A leucine in a long loop is the most distinctive residue of this site on the DUF1893 domain-containing protein from Vescimonas. Beside that loop lie strands bearing valines and a glutamate, and further loops that carry arginines.

Target sequence: MTDLERAKEALTTIDCTCALCRDEEVRTTQLRGVAPLLSWLEEGLSGWSVADRVVGAGAAWLYTLLHPAMVYAPVMSRRATAILTQYGVPYTCDEVAESILNRTGTGLCPMEEATANAADPQQALAAIRQKVQELRAMSGR

Starting design, a 69-residue helical minibinder: QTIREIIDEFRRQGRFSENRDFLEKLKAAYDTGKATEEDRSEARIALTQIEYYNSSAANNPLFRELMRQ

In silico complex, binder last:
């Protein structure tokens, strides 16, 4: 089995939102959104094959900095695919959605909005970090 | 009611965690035999987002049946 096949298998057999595999080592998370990607970026992860359940523009920008070997998702947004293509990040997906919705389905994911004007990965990272802090402050944490 | 209309109605209601009515309407629409591959693709996108935000949704046999369409 390839590392990507191991990550995809983990996504279907383990209760997780995202799975990584490198050299047969598997890591998973149940955290949603960009939080796990920010943590892995801080840890300095690189070269992992990734199976992520949903990839929007925010996640795609962070994958341009994580330098994955491959990213698979059942669903990616059109903006996400454009970002990954532009920066040469290898990916596959089953479906392309025009947009990724928020938790209630009433509007866009906050990271789609936060990164709308980002011109490069570093601007996107800064916007994502600021938005995550804003959302945490609104929840009183 | 078309699958697109069913999906749009569900999204306007803002009730991803309360999805039983949506699943039943989608089932009824599939049972007509008129769903296109584009309809099924849009439905799978919606179902994936439901599961992403509500991982227990996959425990519902109807959810799993619809995802396989």
């Amino acid at each position: 089995m390839t590392d990507l096949e191991r990550a995809k298998e983990a996504l279907t057999t383990i209760d997780c939102t995202c799975a990584l595999c490198r050299d047969e080592e598997v890591r998973t998370t149940q955290l949603r959104g960009v939080a796990p990607l920010l943590s892995w970026l801080e840890e300095g992860l690189s070269g992992w094959s990734v199976a992520d359940r949903v990839v929007g523009a925010g996640a795609a920008w962070l994958y341009t900095l994580l330098h994955p070997a491959m990213v698979y998702a059942p669903v990616m947004s059109r903006r996400a695919t454009a970002i990954l293509t532009q920066y040469g990040v290898p990916y596959t997906c089953d479906e392309v959605a025009e947009s990724i919705l928020n938790r209630t389905g009433t509007g866009l994911c906050p990271m789609e909005e936060a990164t709308a004007n980002a011109a490069d990965p570093q601007q996107a990272l800064a916007a994502i970090r600021q938005k995550v802090q804003e959302l945490r402050a609104m929840s009183g944490r | 009611q078309t699958i697109r209309e069913i999906i749009d109605e569900f999204r306007r209601q803002g009730r991803f965690s309360e999805n039983r009515d949506f699943l039943e309407k989608l089932k009824a629409a599939y049972d007509t035999g008129k769903a296109t591959e584009e309809d099924r693709s849009e439905a799978r996108i919606a179902l994936t987002q439901i599961e992403y935000y509500n991982s227990s949704a996959a425990n519902n046999p109807l959810f799993r049946e619809l995802m396989r369409q």

All the structures and effects described here were computed by prediction, and none was measured.

In the starting model, the binder's third helix lay across the site, running from target Glu95 past Val75 to Arg32 and Arg53. Binder Arg11, in the first helix, rested on the loop leucine, target Leu101, and binder Phe16 met the same loop farther along. Each mutant was made from the best design so far, the current lead, and compared with it.

The first mutant combined G14E and S41K. Binder Gly14, in the loop after the first helix, grazed target Thr104 and Thr106, while Ser41, in the third helix, hydrogen-bonded to target Glu95. Predicted affinity was lower. The mutant had no reliable pose, and the two replacements could not be judged separately.

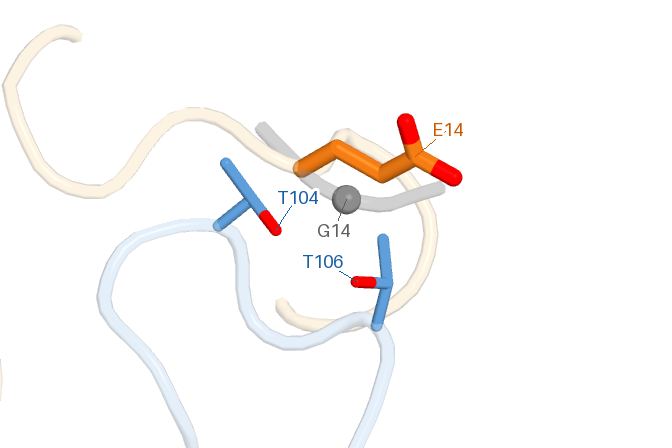
G14E beside target Thr104 and Thr106, with the old side chain in gray, the new one in orange and target residues in blue. Each close-up shows one of several predicted models, with close polar atoms joined by dashes; a bond that most other predictions lack is treated as absent in the text.

F16L, I45E and Y52I were tried together. The binder's Phe16 lay against target Thr104 and Gly105, and its Ile45 against Val75, Glu95 and Ala97. Binder Tyr52 touched target Thr17, Arg32, Arg53 and Val54 and hydrogen-bonded to the Gly33 backbone. The modelled interface deteriorated sharply, leaving no trustworthy pose. Shrinking both aromatics and putting a negative charge near Glu95 were all plausible causes.

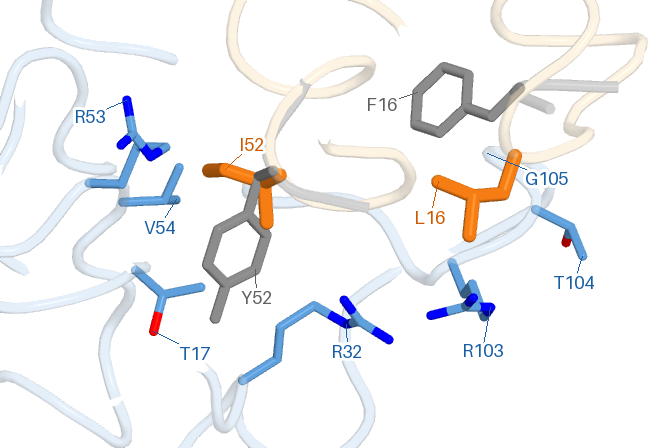
Y52I and F16L, laid onto the earlier pose, with target Arg32, Arg53, Val54, Thr104 and Gly105.

T48W, Q49I and E51Q all fell in the third helix. There Thr48 rested on target Val75, Gln49 hydrogen-bonded to the backbone of target Leu101, and Glu51 brushed target Arg53. Predicted affinity was far lower, and the binder could not be placed with confidence. Tryptophan may have been too bulky, and an isoleucine side chain cannot hydrogen-bond, but neither effect was isolated.

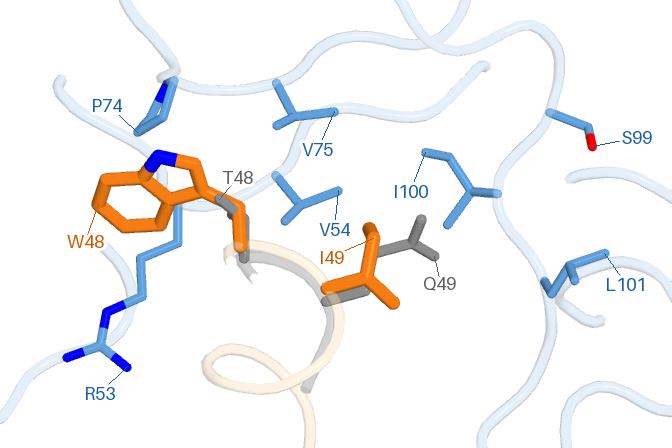
T48W and Q49I near target Val54, Val75, Ile100 and Leu101.

S55P replaced a serine in the binder's fourth helix that only skimmed target Asp15. The modelled interface improved, and this mutant became the current lead. Pro55 made just a glancing contact with target Arg32, too little to explain the gain. Proline restricts the backbone, so it may have steadied the junction with the third helix.

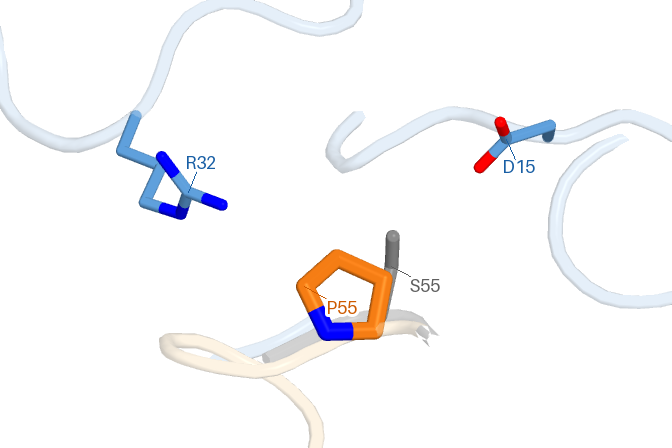
S55P with target Asp15 and Arg32.

Y53F removed the hydroxyl from a third-helix tyrosine that lay against target Arg32, Asn102 and Arg103 and hydrogen-bonded to the Leu101 backbone. The result was a lower predicted affinity. The ring kept its packing, and binder Phe16 gained contact with target Arg103, but the hydrogen bond vanished and binder Gln49 also lost its hold on Leu101. The hydroxyl probably helped to keep the helix aligned with the target loop.

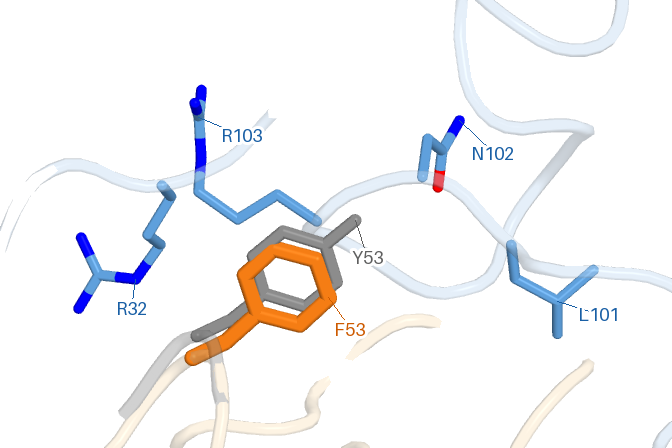
Y53F among target Arg32, Leu101, Asn102 and Arg103.

S41K was then tested alone, replacing the serine that hydrogen-bonded to target Glu95. The modelled interface deteriorated. Although lysine could in principle form a salt bridge, Lys41 only grazed target Glu95 and Val96. A short hydrogen-bonding side chain seemed to fit this distance better than a long, flexible one.

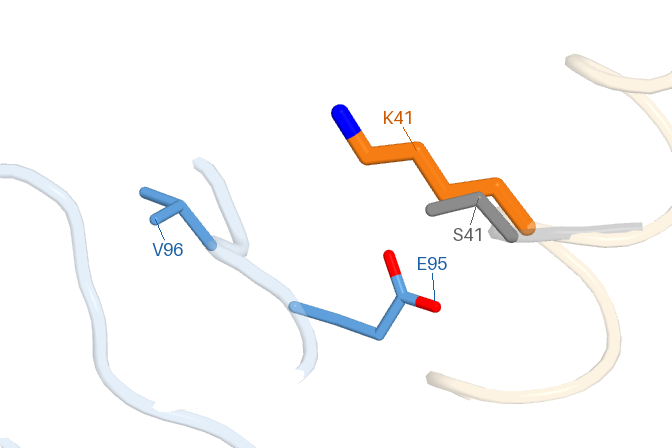
S41K beside target Glu95 and Val96.

G14T added a branched side chain where the binder's loop glycine passed lightly over target Thr104 and Thr106. Predicted affinity fell. Thr14 scarcely reached Thr104. Binder Arg15 and Phe16 gained contacts with the target loop, but Gln49 stopped packing against target Leu101, and Tyr52 lost a backbone hydrogen bond to target Arg32. Glycine may have allowed a loop shape that seated the whole binder better.

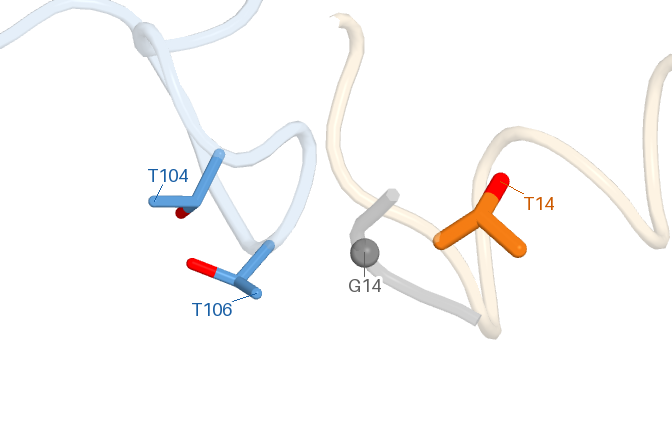
G14T near target Thr104 and Thr106.

F22M and E24R altered the binder's second helix, where neither original residue had a lasting contact with the target. Predicted affinity was higher, and both replacements entered the current lead. The new side chains also stayed clear of the target. However, binder Arg11 now touched target Gly105, while Phe16 reached target Leu101 and formed a backbone-to-backbone hydrogen bond with Thr104. One or both replacements may have repositioned the binder's loop from within the fold.

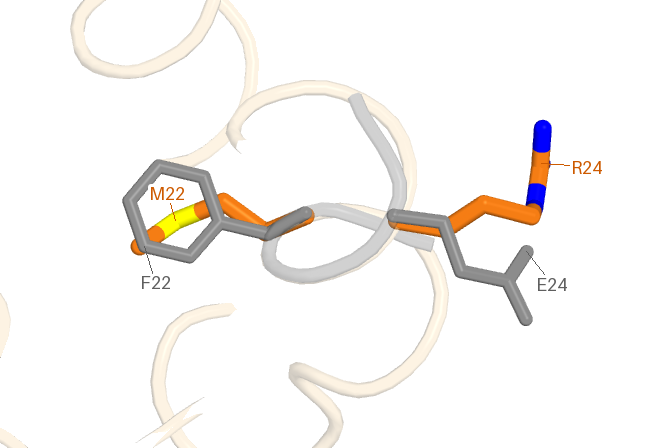
F22M and E24R, with no target residue close enough to be drawn.

The next mutant paired R15E with Q49K. Arg15, in the binder's loop, brushed target Thr104, and Gln49 both touched target Leu101 and hydrogen-bonded to its backbone. A large drop in predicted affinity followed, with no dependable pose. Lysine may have been a poor substitute for the neutral amide, although the charge reversal at position 15 could also have contributed.

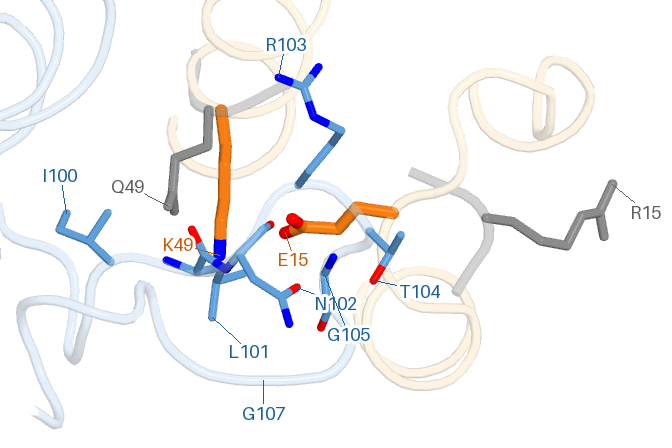
Q49K and R15E, laid onto the earlier pose, along the target loop from Ile100 to Gly105.

I45F put an aromatic ring in place of the third-helix isoleucine that sat on target Val75, Glu95 and Ala97. The modelled interface deteriorated severely. No convincing pose remained, so the cause could only be inferred. The ring was probably too large or the wrong shape to let the helix lie against the strands.

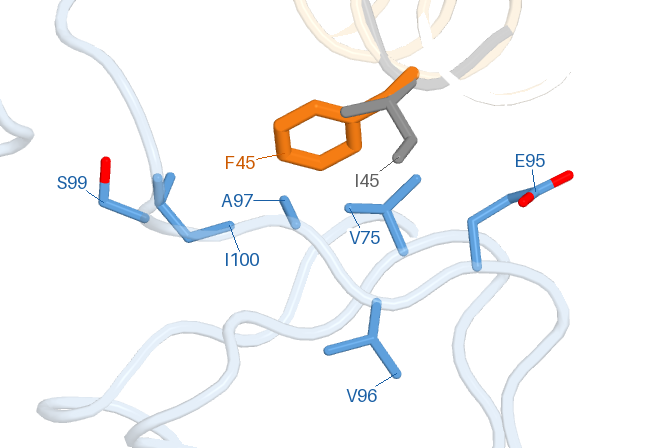
I45F, laid onto the earlier pose, against target Val75, Glu95 and Ala97.

Y52F took the hydroxyl from the tyrosine that bonded to the backbone of target Gly33 and nestled among Thr17, Arg32, Arg53 and Val54. This mutant had lower predicted affinity. Phe52 kept only the packing against Val54. The hydrogen bond apparently did more than add one interaction, since it also seemed to hold the ring against its other neighbours.

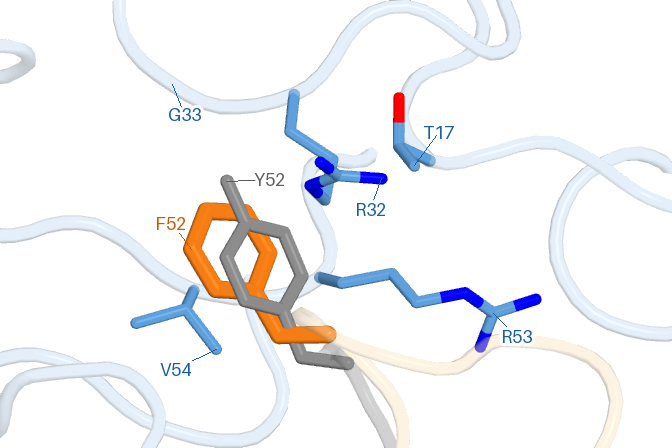
Y52F among target Thr17, Arg32, Gly33, Arg53 and Val54.

Y53F was tried again, now in the lead carrying Met22 and Arg24. Here Tyr53 hydrogen-bonded to the backbone of target Leu101, lay against Asn102 and Arg103, and bonded to Arg103 through its own backbone. Once more the modelled interface deteriorated. Phe53 kept the Asn102 and Arg103 contacts and added target Arg32, but could not bond to Leu101. In both backgrounds, ring packing appeared unable to make up for the hydroxyl.

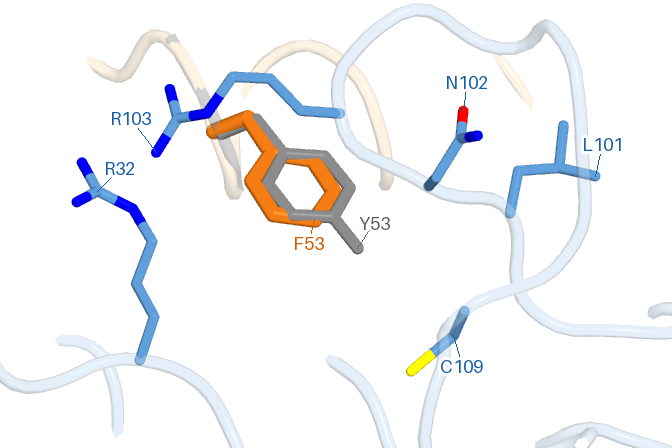
Y53F with target Arg32, Leu101, Asn102 and Arg103.

T48D introduced a negative charge where the binder's threonine rested on target Val75. Predicted affinity was much lower, and the pose became uncertain. Aspartate lacks threonine's methyl group, and stripping water from a carboxylate to press it against a valine would probably be costly.

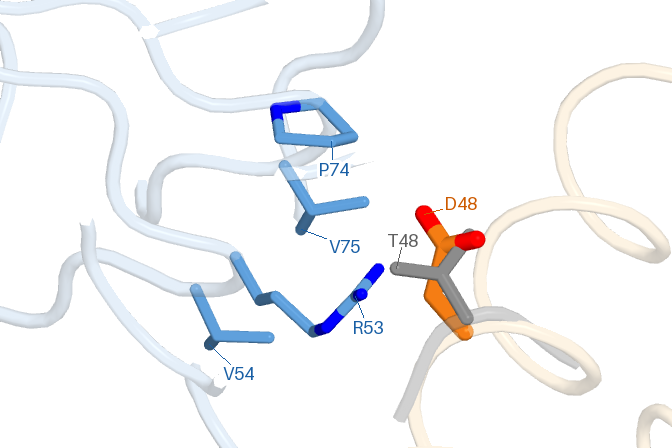
T48D, laid onto the earlier pose, near target Arg53, Val54, Pro74 and Val75.

R15N, Q49M and Y52Q came as a set. Binder Arg15 skimmed target Thr104, while Gln49 and Tyr52 hydrogen-bonded to the target backbone at Leu101 and Gly33, respectively. The modelled interface deteriorated greatly. Asn15 still skimmed Thr104, Met49 touched target Val54 and Ile100, and Gln52 touched only Val54. Binder Arg11 let go of target Gly105, and Phe16 traded Leu101 for Arg103. The lost hydrogen bonds were a likely cause, though no single replacement could be blamed.

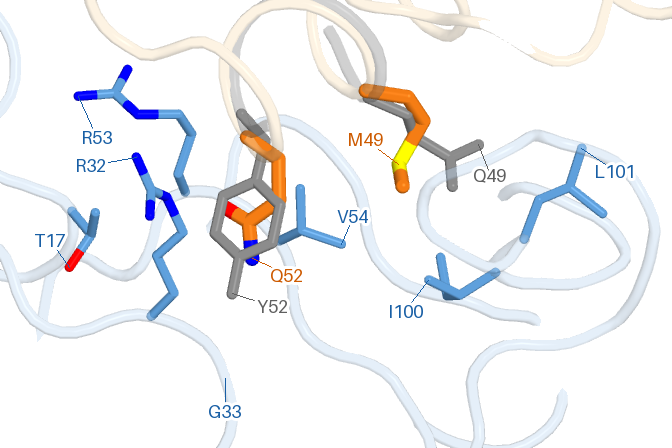
Y52Q and Q49M with target Arg32, Gly33, Val54, Ile100 and Leu101.

A46I enlarged a third-helix alanine that had no persistent contact with the target. Predicted affinity rose, and Ile46 was carried into the current lead. It touched target Leu101 only lightly, while the backbone hydrogen bonds from binder Phe16 to target Thr104 and from binder Tyr53 to target Arg103 dropped out. These contacts did not account for the gain, which may have come from better filling of space beside the leucine or within the binder.

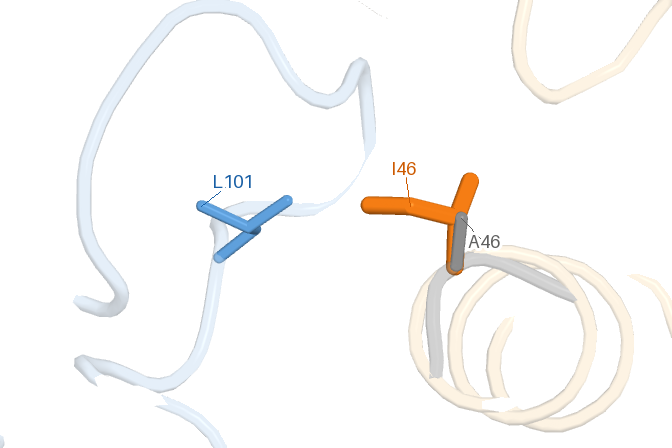
A46I next to target Leu101.

Q49Y exchanged the glutamine that touched target Leu101 and bonded to its backbone for a larger, aromatic residue. Predicted affinity was lower. Tyr49 spread across target Val54, Val75, Ile100 and Leu101 and hydrogen-bonded to the Ser99 backbone instead. Broader contact was not enough, which suggested that glutamine's size and its particular bond to Leu101 mattered more.

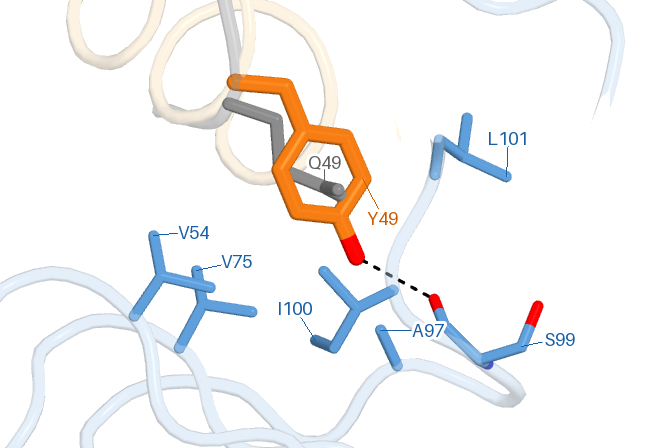
Q49Y among target Val54, Val75, Ser99, Ile100 and Leu101.

F16W, T48V and Q49R changed the binder residues that met target Thr104 and Gly105, Val75, and Leu101, respectively. The modelled interface deteriorated badly, and no credible pose emerged. Added bulk at positions 16 and 49, or the loss of the threonine hydroxyl, might each have contributed. The result agreed with the earlier replacements of Gln49 but could not show whether Val48 alone was tolerated.

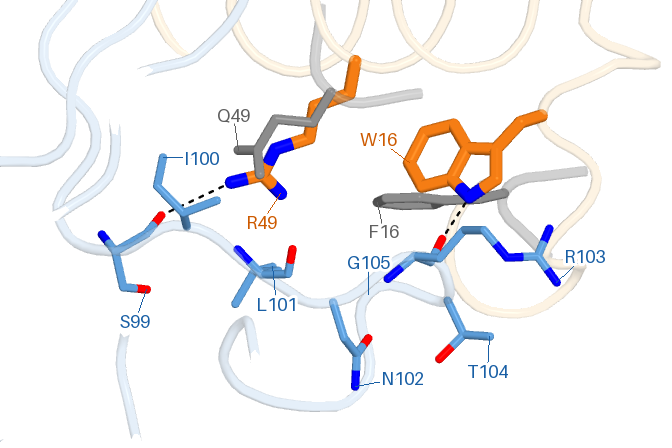
F16W and Q49R beside the target loop from Ser99 to Gly105.

S17P, N19P and A43V fell in the binder's loop, second helix and third helix, respectively. None of the original residues touched the target consistently. The modelled interface improved, and all three passed into the current lead. Pro17 now rested on target Thr104, whereas Pro19 and Val43 stayed out of contact. Binder Tyr53 regained its backbone bond to target Arg103, and Gln49 lost its packing against target Leu101. The prolines may have stiffened the loop in a useful shape, but the credit belonged to the set.

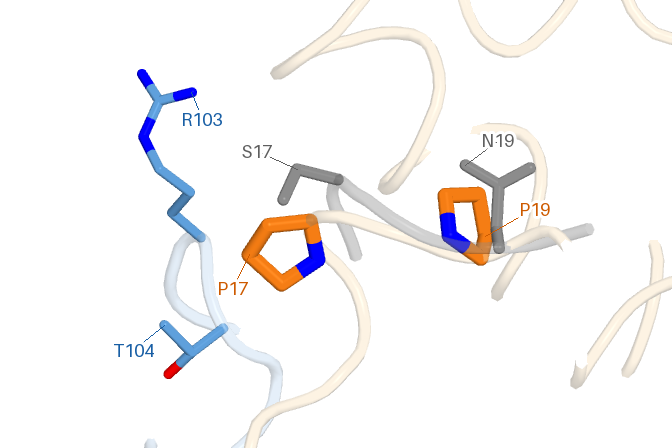
S17P and N19P near target Arg103 and Thr104.

F16N was combined with R44S. Binder Phe16 lay on target Thr104 and Gly105 and shared a backbone hydrogen bond with Thr104, while Arg44, in the third helix, formed a salt bridge with target Glu95. Predicted affinity dropped steeply. Asn16 made no lasting contact, Ser44 merely touched Glu95, and binder Arg11 lost its packing and hydrogen bond at target Gly105. Weakening the hold on both the loop and the strand probably explained the loss, in unknown proportions.

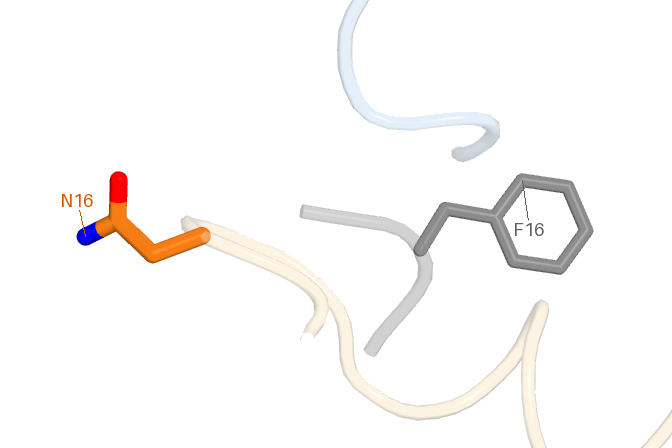
F16N, with the old binder laid onto the new pose and no target residue close enough to be drawn.

The best design overall carried S17P, N19P, F22M, E24R, A43V, A46I and S55P. Its modelled interface was confident and far better than that of the starting design.

Final design: QTIREIIDEFRRQGRFPEPRDMLRKLKAAYDTGKATEEDRSEVRIILTQIEYYNPSAANNPLFRELMRQ

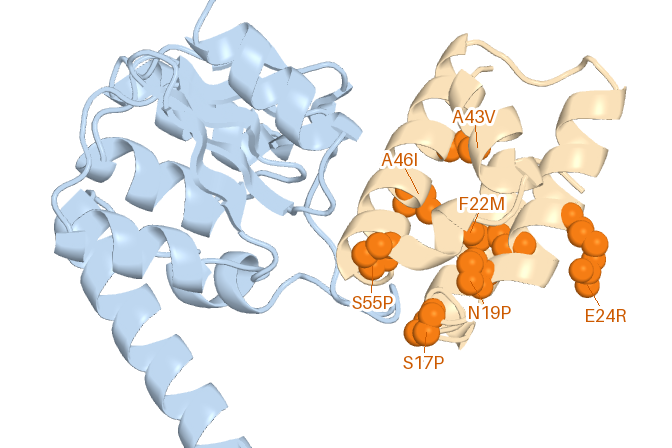
The final complex, with the target in pale blue, the binder in pale orange and the side chains that differ from the start as orange spheres.

For this target, the predictions favored a helix that combined compact packing on the strands with hydrogen bonds to the backbone of the loops. On the binder, that meant tyrosines at positions 52 and 53, reaching target Gly33 and Leu101, and glutamine at 49, also bonded to Leu101. Isoleucine at 45 and threonine at 48 suited the surface around target Val75, and serine at 41 suited Glu95. Arg44 paired with that glutamate, while Arg11 and Phe16 held the target loop around Gly105, although none of these three was replaced alone.

The models disfavored removing either tyrosine hydroxyl, placing an aromatic ring at binder position 45 or 49, and introducing aspartate at 48, lysine at 41 or threonine at 14. Every gain in predicted affinity came from positions that had made little or no contact with the target. The favored approach was to keep the central side chains and refine their surroundings, including with prolines in loops and near the starts of helices.